# Mutating a minibinder against a DUF6907 protein

The starting design was a 64-residue minibinder with three helices, set against a DUF6907 domain-containing protein from Streptomyces huasconensis.

The target sequence: MSTLATPEPPVSPARGTRLVPTRIGTWSRSQIAYIQCPIWCTEDHADSPSALEDISHYGEPDGMAVPSFLGDNDAHYSWWARIECDPSSDDERMSAAHLIVGDESTFEARITVEMADQLADDLIAFATAVRDMARVARVANEADAG

The starting binder: MEGMTLKQQRKRLKYLARKLVRLDPSKKEYVHAAEREHEEANPEQRVEIIERLEEAIAAVRAAR

The predicted pose of the binder on its target:
Amino acid sequence: MSTLATPEPPVSPARGTRLVPTRIGTWSRSQIAYIQCPIWCTEDHADSPSALEDISHYGEPDGMAVPSFLGDNDAHYSWWARIECDPSSDDERMSAAHLIVGDESTFEARITVEMADQLADDLIAFATAVRDMARVARVANEADAG
Amino acid sequence: MEGMTLKQQRKRLKYLARKLVRLDPSKKEYVHAAEREHEEANPEQRVEIIERLEEAIAAVRAAR
Repeated sequence: MSTLATPEPPVSPARGTRLVPTRIGTWSRSQIAYIQCPIWCTEDHADSPSALEDISHYGEPDGMAVPSFLGDNDAHYSWWARIECDPSSDDERMSAAHLIVGDESTFEARITVEMADQLADDLIAFATAVRDMARVARVANEADAG
Repeated sequence: MEGMTLKQQRKRLKYLARKLVRLDPSKKEYVHAAEREHEEANPEQRVEIIERLEEAIAAVRAAR
């Protein structure tokens, strides 16, 4: 390994990771180095420089929009989640793979995998309730028409 | 911003930059310029840069 300029990538990355080029440093002085990047991470680590301690991994977000017939295009009704980890964090909750859940505004929550499992159960229950509310509303509308 | 370490501020900056570009990809050079400015900034300027990114995000959302 060179003692100066650019570290060489590991020969074999750890399971569940791939080696990716990463821009390390500052805008005025950066180098490309290879890091182990989780397979779920979609971040382009070479796009802009970061100190090694600032590198985090981000999964592809998934989410849904909540429609409104009143023509409001307020993104506050859209929800999304993605996987994240901060390998350099002293907080094990942050350095472990966890989720960020947010809307397109100011709401943001960081949750553990266990918390995410509970949230998923609650969302399934809520989805069932929404369908039932729609059924009740439909019945009411049919009664008015009849 | 009070009580935040420089590392925490850089993480906040990257978070806001990623969020702005996700909402409006044409802002890529804008956020890169903000990152460069932040590297040379004093503590007061660092707060101002973060606030500008927060305002830019709010403006993009208001236009949607």

Every structure and every change in binding was predicted by computation, and none was checked by measurement.

The binder's first helix faced an acidic surface. Its R10 formed salt bridges with target E53 and D54, K11 with target D86, and R18 with target E43, while Y15 hydrogen-bonded to target E108. The second helix gathered H32, E35, R36 and E39 around W27, a tryptophan in a target loop. From the third helix, R61 reached target E104.

Each mutant was built on, and compared with, the best design so far, which I will call the incumbent. Mutations always refer to the binder.

## R10Q and R18K

The R10Q/R18K mutant showed reduced predicted binding to the target. In the first helix, glutamine at 10 gave up the salt bridges to target E53 and D54, although binder K7 picked up E53. Lysine at 18 kept the bridge to target E43 but lost the hydrogen bond to Y58. Removing a positive charge beside acidic residues plausibly hurt, but either mutation could have been responsible.

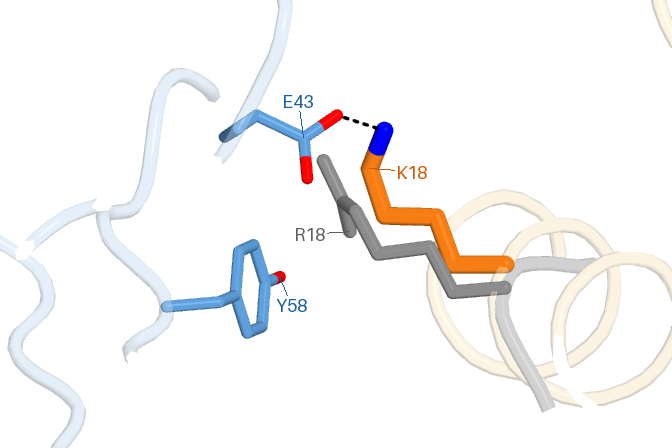
R18K beside target E43 and Y58, with the old side chain in gray, the new one in orange and target residues in blue. The close-ups each come from a single predicted structure, whose polar contacts are dashed; a bond that most other predictions lack is treated as absent in the text.

## Y15W and R36P

The predicted affinity with Y15W and R36P fell far short of the incumbent's. Binder Y15 had rested on target E108, and R36 on target W27. The mutant could not be placed reliably, so its contacts offered no explanation. Tryptophan is bulkier than tyrosine and lacks its hydroxyl, while proline, having no backbone NH, may have disrupted the second helix.

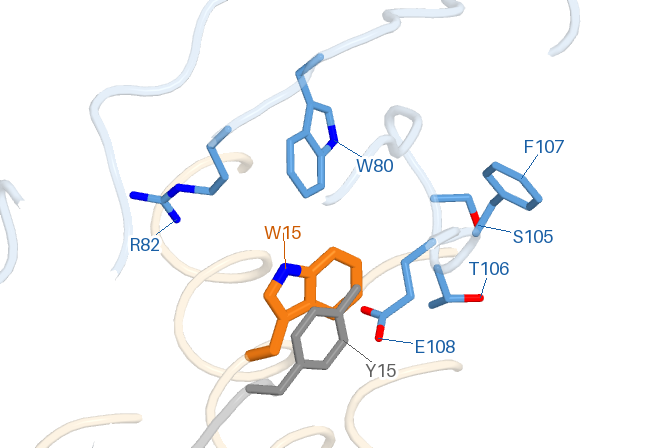
Y15W with target W80, R82, S105, T106, F107 and E108.

## R36E and E39D

The binder bearing R36E and E39D was predicted to engage the target less tightly than the incumbent. In the second helix, E36 still lay against target W27, and D39 kept the hydrogen bond to that residue's backbone. But aspartate is one carbon shorter than glutamate, and position 39 lost its packing against target T26 and W27. That loss, or the extra negative charge near an acidic target, may explain the result.

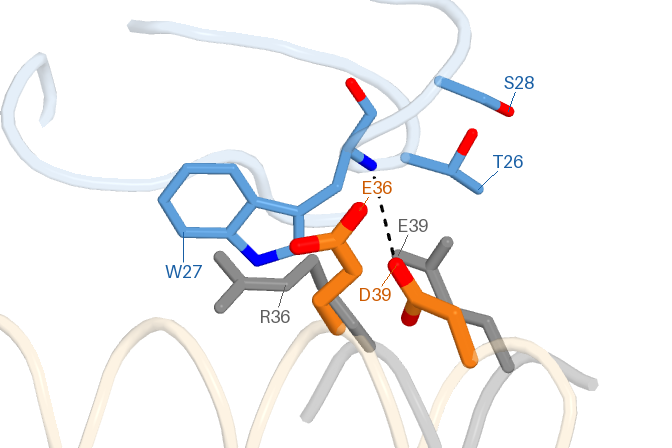
E39D and R36E beside target T26, W27 and S28.

## E39P

E39P, on its own, disfavored binding in the prediction. The glutamate had nestled against target T26 and W27 and hydrogen-bonded to the W27 backbone. With proline there, no dependable arrangement of the complex emerged. Proline's side chain cannot make that bond and tends to distort helices, and either effect could have mattered.

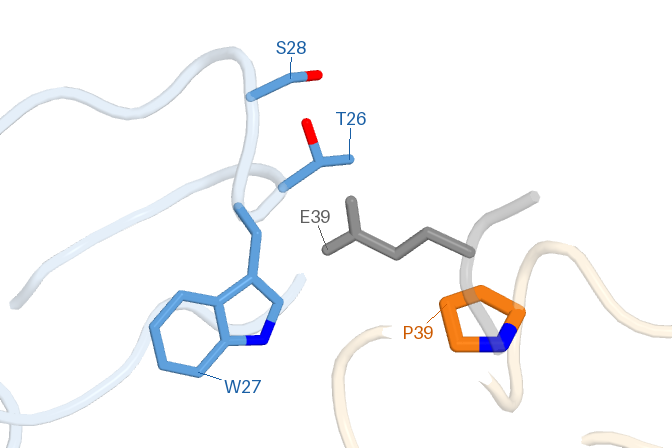
E39P next to target T26, W27 and S28.

## K11Y and E39R

On this prediction, K11Y with E39R made binding weaker. Binder K11 had tied together target D54, S56 and D86, whereas the tyrosine met target S89 and M94. Arginine at 39 left target W27 for a salt bridge with D54. The whole binder shifted, and its R10 lost its bridges to the target. The new contacts apparently did not repay those given up, and the starting design remained the incumbent.

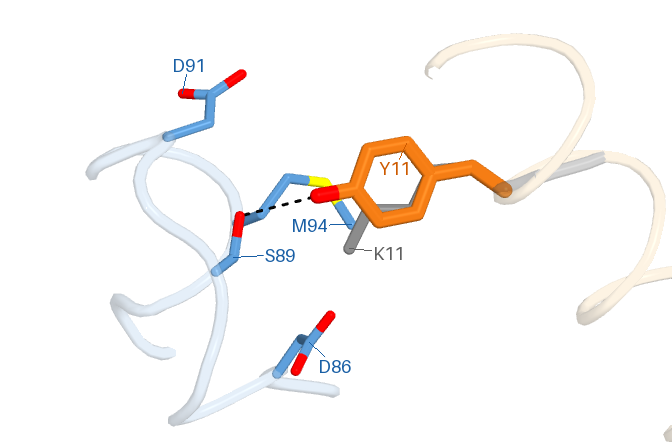
K11Y with target D86, S89, D91 and M94, the old binder laid onto the new pose.

## K11V and E35Y

K11V and E35Y made what was expected to be a far looser binder. Valine could not reproduce the polar bonds of K11 in the first helix, and tyrosine replaced a second-helix glutamate that had hydrogen-bonded to target W27. The modelled placement was too uncertain to interpret, and this pair alone could not show which mutation mattered more.

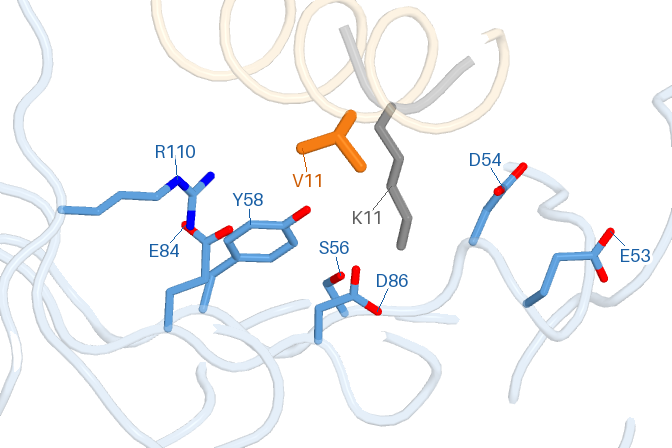
K11V among target E53, D54, S56, Y58, E84, D86 and R110.

## K7R and R22E

The K7R/R22E mutant showed improved predicted binding. Both positions lay in the first helix. K7 had only grazed the target, but arginine settled against target E53 and hydrogen-bonded to its backbone. R22 had bridged to target E104 while sitting near the positive charge of target R82. Glutamate gave up the bridge but removed that repulsion, and binder K19 gained a salt bridge to target E108. Either mutation may have helped, and both were carried forward in the new incumbent.

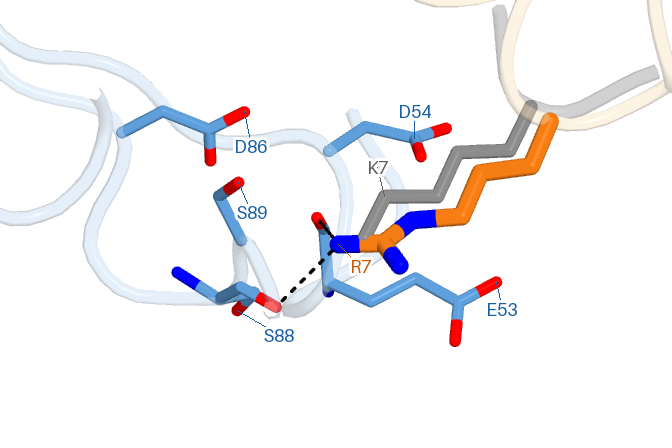
K7R near target E53, D54, D86, S88 and S89.

## R18Y and E22R

The computed affinity conferred by R18Y and E22R trailed the incumbent's. R18 had lain against target E43 and Y58, but the tyrosine went to W80 and R82, and the restored arginine at 22 leaned on target Y77. The binder moved, and its K14 lost hydrogen bonds to target P49 and S50. These larger side chains may not have fitted the earlier arrangement.

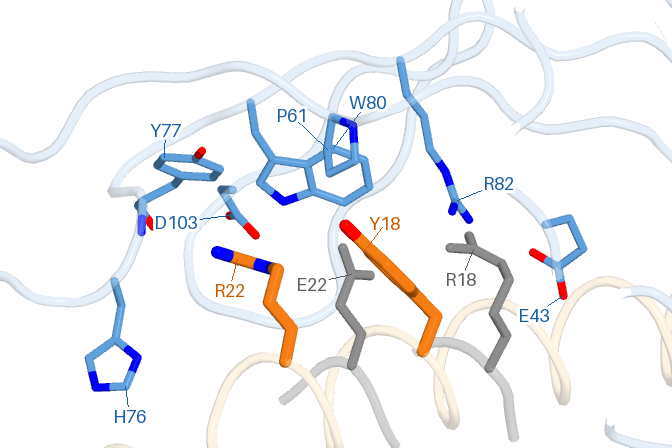
R18Y and E22R with target E43, P61, H76, Y77, W80, R82 and D103.

## R7K and E35M

With R7K and E35M, the modelled binder held the target less tightly than the incumbent did. Lysine at 7 exchanged the hydrogen bond to the target's E53 backbone for one to S88. Methionine at 35 still touched target W27 but no longer hydrogen-bonded to it, and binder K14 lost its bonds to target S48 and P49. Packing alone seemed a poor substitute for those polar contacts.

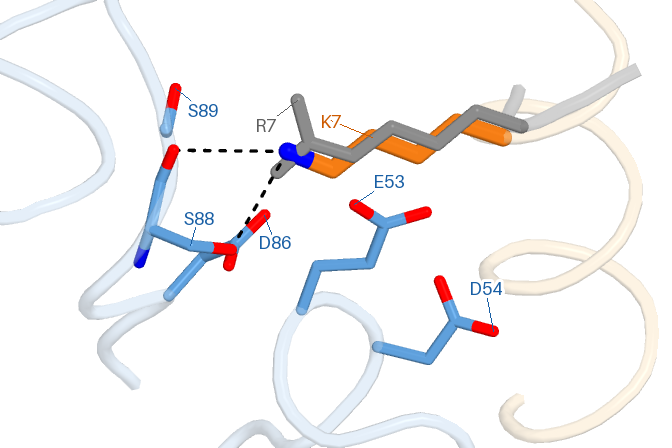
R7K beside target E53, D54, D86, S88 and S89.

## R18I

R18I, in the first helix, strongly favored binding in the prediction. In the incumbent, R18 lay against target E43 and Y58, no longer making its original salt bridge, and its charge sat close to target R82. Isoleucine kept the packing without the charge. Binder Y15 also settled onto target Y58 and I100, although K14 lost its bond to target S50.

Here the credit belonged to a single mutation. The likely reason was that a compact hydrophobic side chain relieved repulsion and let the neighboring tyrosine pack more fully. This mutant became the incumbent.

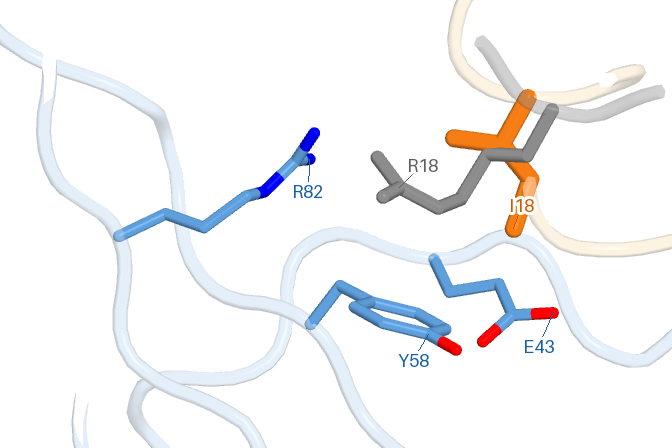
R18I with target E43, Y58 and R82.

## K11V and Y15H

K11V together with Y15H was predicted to make binding much weaker. Valine lost the lysine's bonds to target D54, S56 and D86 and scarcely reached the surface. Histidine kept the hydrogen bond to target E108 but lost the tyrosine's contact with Y58 and I100. Its smaller, more polar ring may have covered that hydrophobic patch poorly.

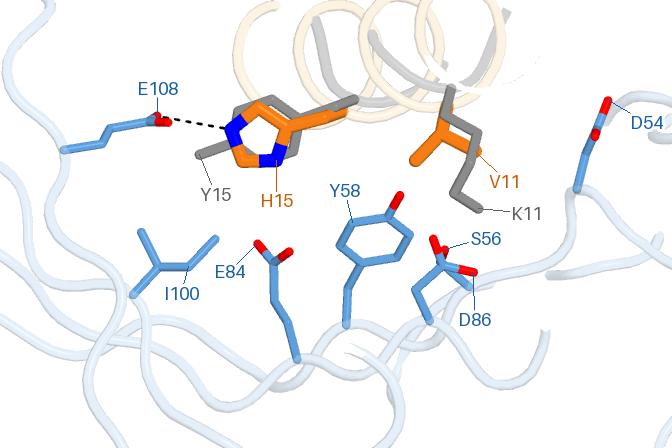
Y15H and K11V among target D54, S56, Y58, E84, D86, I100 and E108.

## Y15H and K28L

Y15H with K28L gave a predicted binder far looser than the incumbent. Again histidine held on to target E108 and let go of Y58 and I100. In the second helix, leucine at 28 lost the salt bridge to target D47, and binder E35 lost its hydrogen bond to target W27. The repeated loss of packing cast suspicion on Y15H, although it was never tested alone.

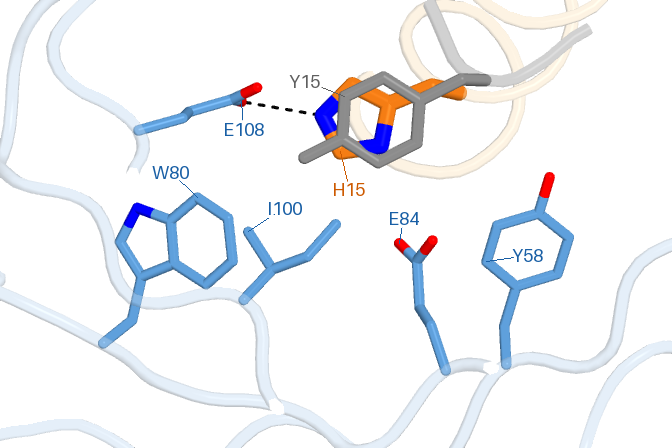
Y15H with target Y58, W80, E84, I100 and E108.

## E35Y and R36E

The E35Y/R36E mutant showed greatly reduced predicted binding. Both original side chains had helped the second helix cradle target W27, and no trustworthy placement was found for their replacements. A bulky ring at 35 may have crowded that tryptophan, or the charge reversal at 36 may have suited the acidic target poorly.

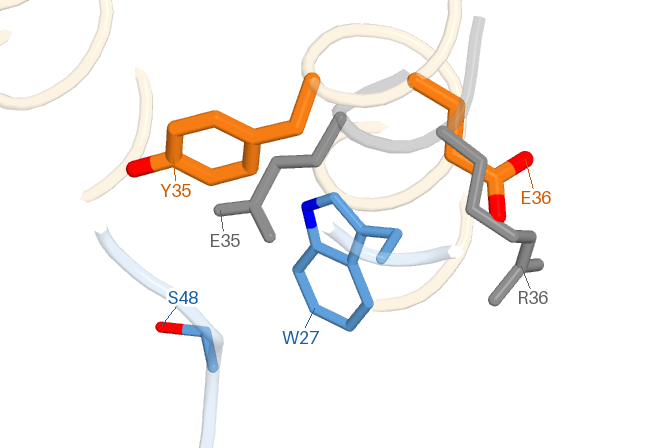
E35Y and R36E beside target W27 and S48.

## K11V and K19M

The predicted affinity conferred by K11V and K19M exceeded the incumbent's. Valine surrendered the lysine's polar bonds but stayed against target D54. Methionine at 19 gave up a salt bridge to target E108 and only brushed the surface. Elsewhere in the first helix, R12 took over the E108 bridge, while R7 gained contact with target S88 and lost a bridge to D54.

These contacts did not clearly explain the gain. They did come with a lesson: K11V had appeared in much poorer mutants, so a pair's result was no verdict on each member. Both mutations joined the incumbent.

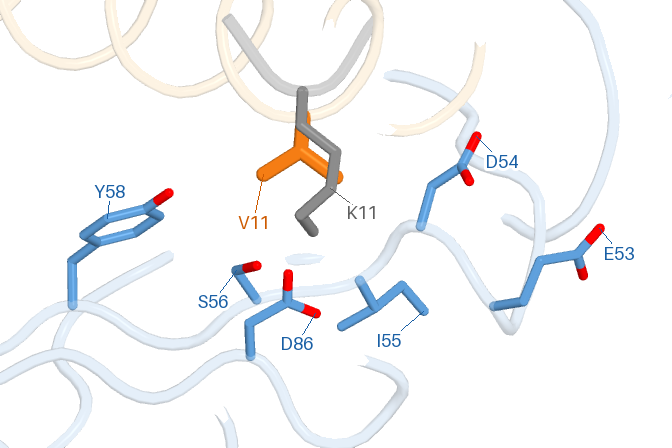
K11V near target E53, D54, I55, S56, Y58 and D86.

## I18K and E35F

I18K and E35F strongly disfavored computed binding. Lysine at 18 gained a salt bridge to target E43 but put a positive charge back beside target R82. Phenylalanine at 35 rested on target W27 and S48, where glutamate had made hydrogen bonds. Renewed repulsion and lost polar bonds were both plausible costs, and the incumbent stayed.

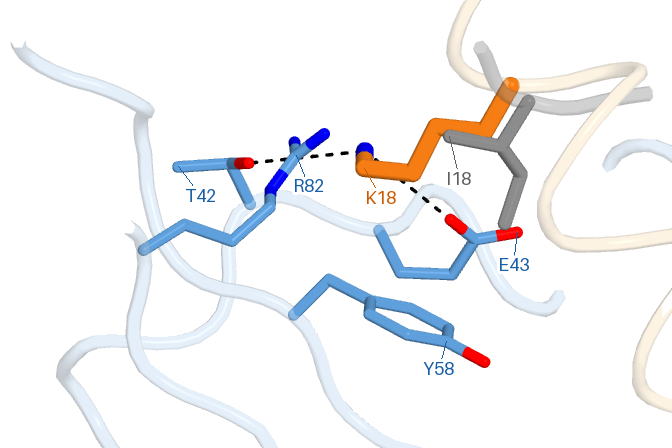
I18K with target T42, E43, Y58 and R82.

## R10S and E39K

On this prediction, R10S and E39K made binding far weaker. R10 had bridged to target D54, and E39 had held target T26 and W27. The mutant's position was too uncertain for new contacts to be read. Serine is short and neutral, and lysine cannot accept a hydrogen bond as glutamate does, so each helix may have lost an anchor.

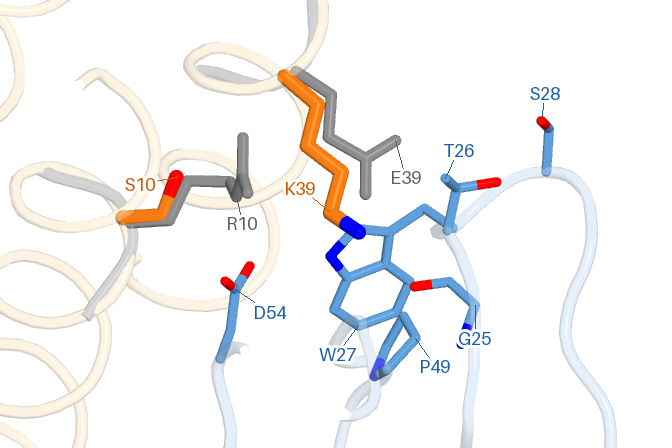
E39K and R10S with target G25, T26, W27, S28, P49 and D54, the mutant laid onto the earlier design's pose.

## K7R, K11V, R18I, K19M and R22E together

The best design overall carried these five mutations, all in the first helix. It was predicted to bind far better than the starting design, with a confidently modelled interface.

Its sequence: MEGMTLRQQRVRLKYLAIMLVELDPSKKEYVHAAEREHEEANPEQRVEIIERLEEAIAAVRAAR

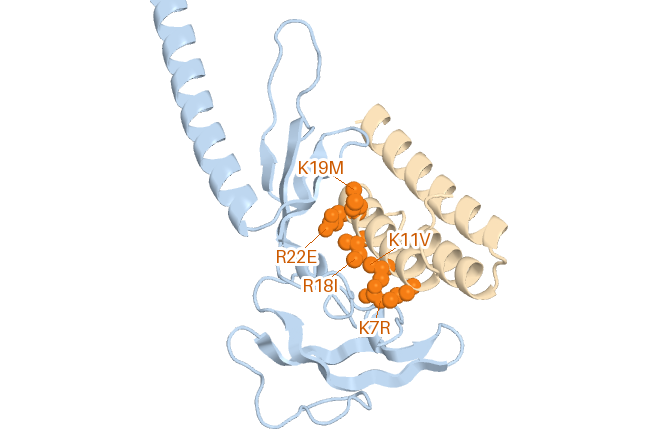
The whole final complex, with the target in pale blue, the binder in pale orange and side chains that differ from the start as orange spheres.

## What this target wanted

Along the binder's first helix, the predictions favored charges matched to their local surroundings. Arginines at 7, 10 and 12 paired with target D86, D54 and E108, K14 hydrogen-bonded to target S48 and P49, and glutamate at 22 ended up paired with target R82. The clearest preference was for a compact hydrophobic residue, isoleucine, at 18, beside a tyrosine at 15 that covered target Y58 and I100 while bonding to E108. Valine at 11 and methionine at 19 were favored as a pair.

On the second helix, the predictions favored keeping the original polar side chains: K28 for target D47, and H32, E35, R36 and E39 around target W27, with the glutamates supplying both packing and hydrogen bonds.

They disfavored positive charge near target R82, proline in the second helix, and replacements for binder R10, Y15, E35 or E39, although most of that evidence came from paired mutations.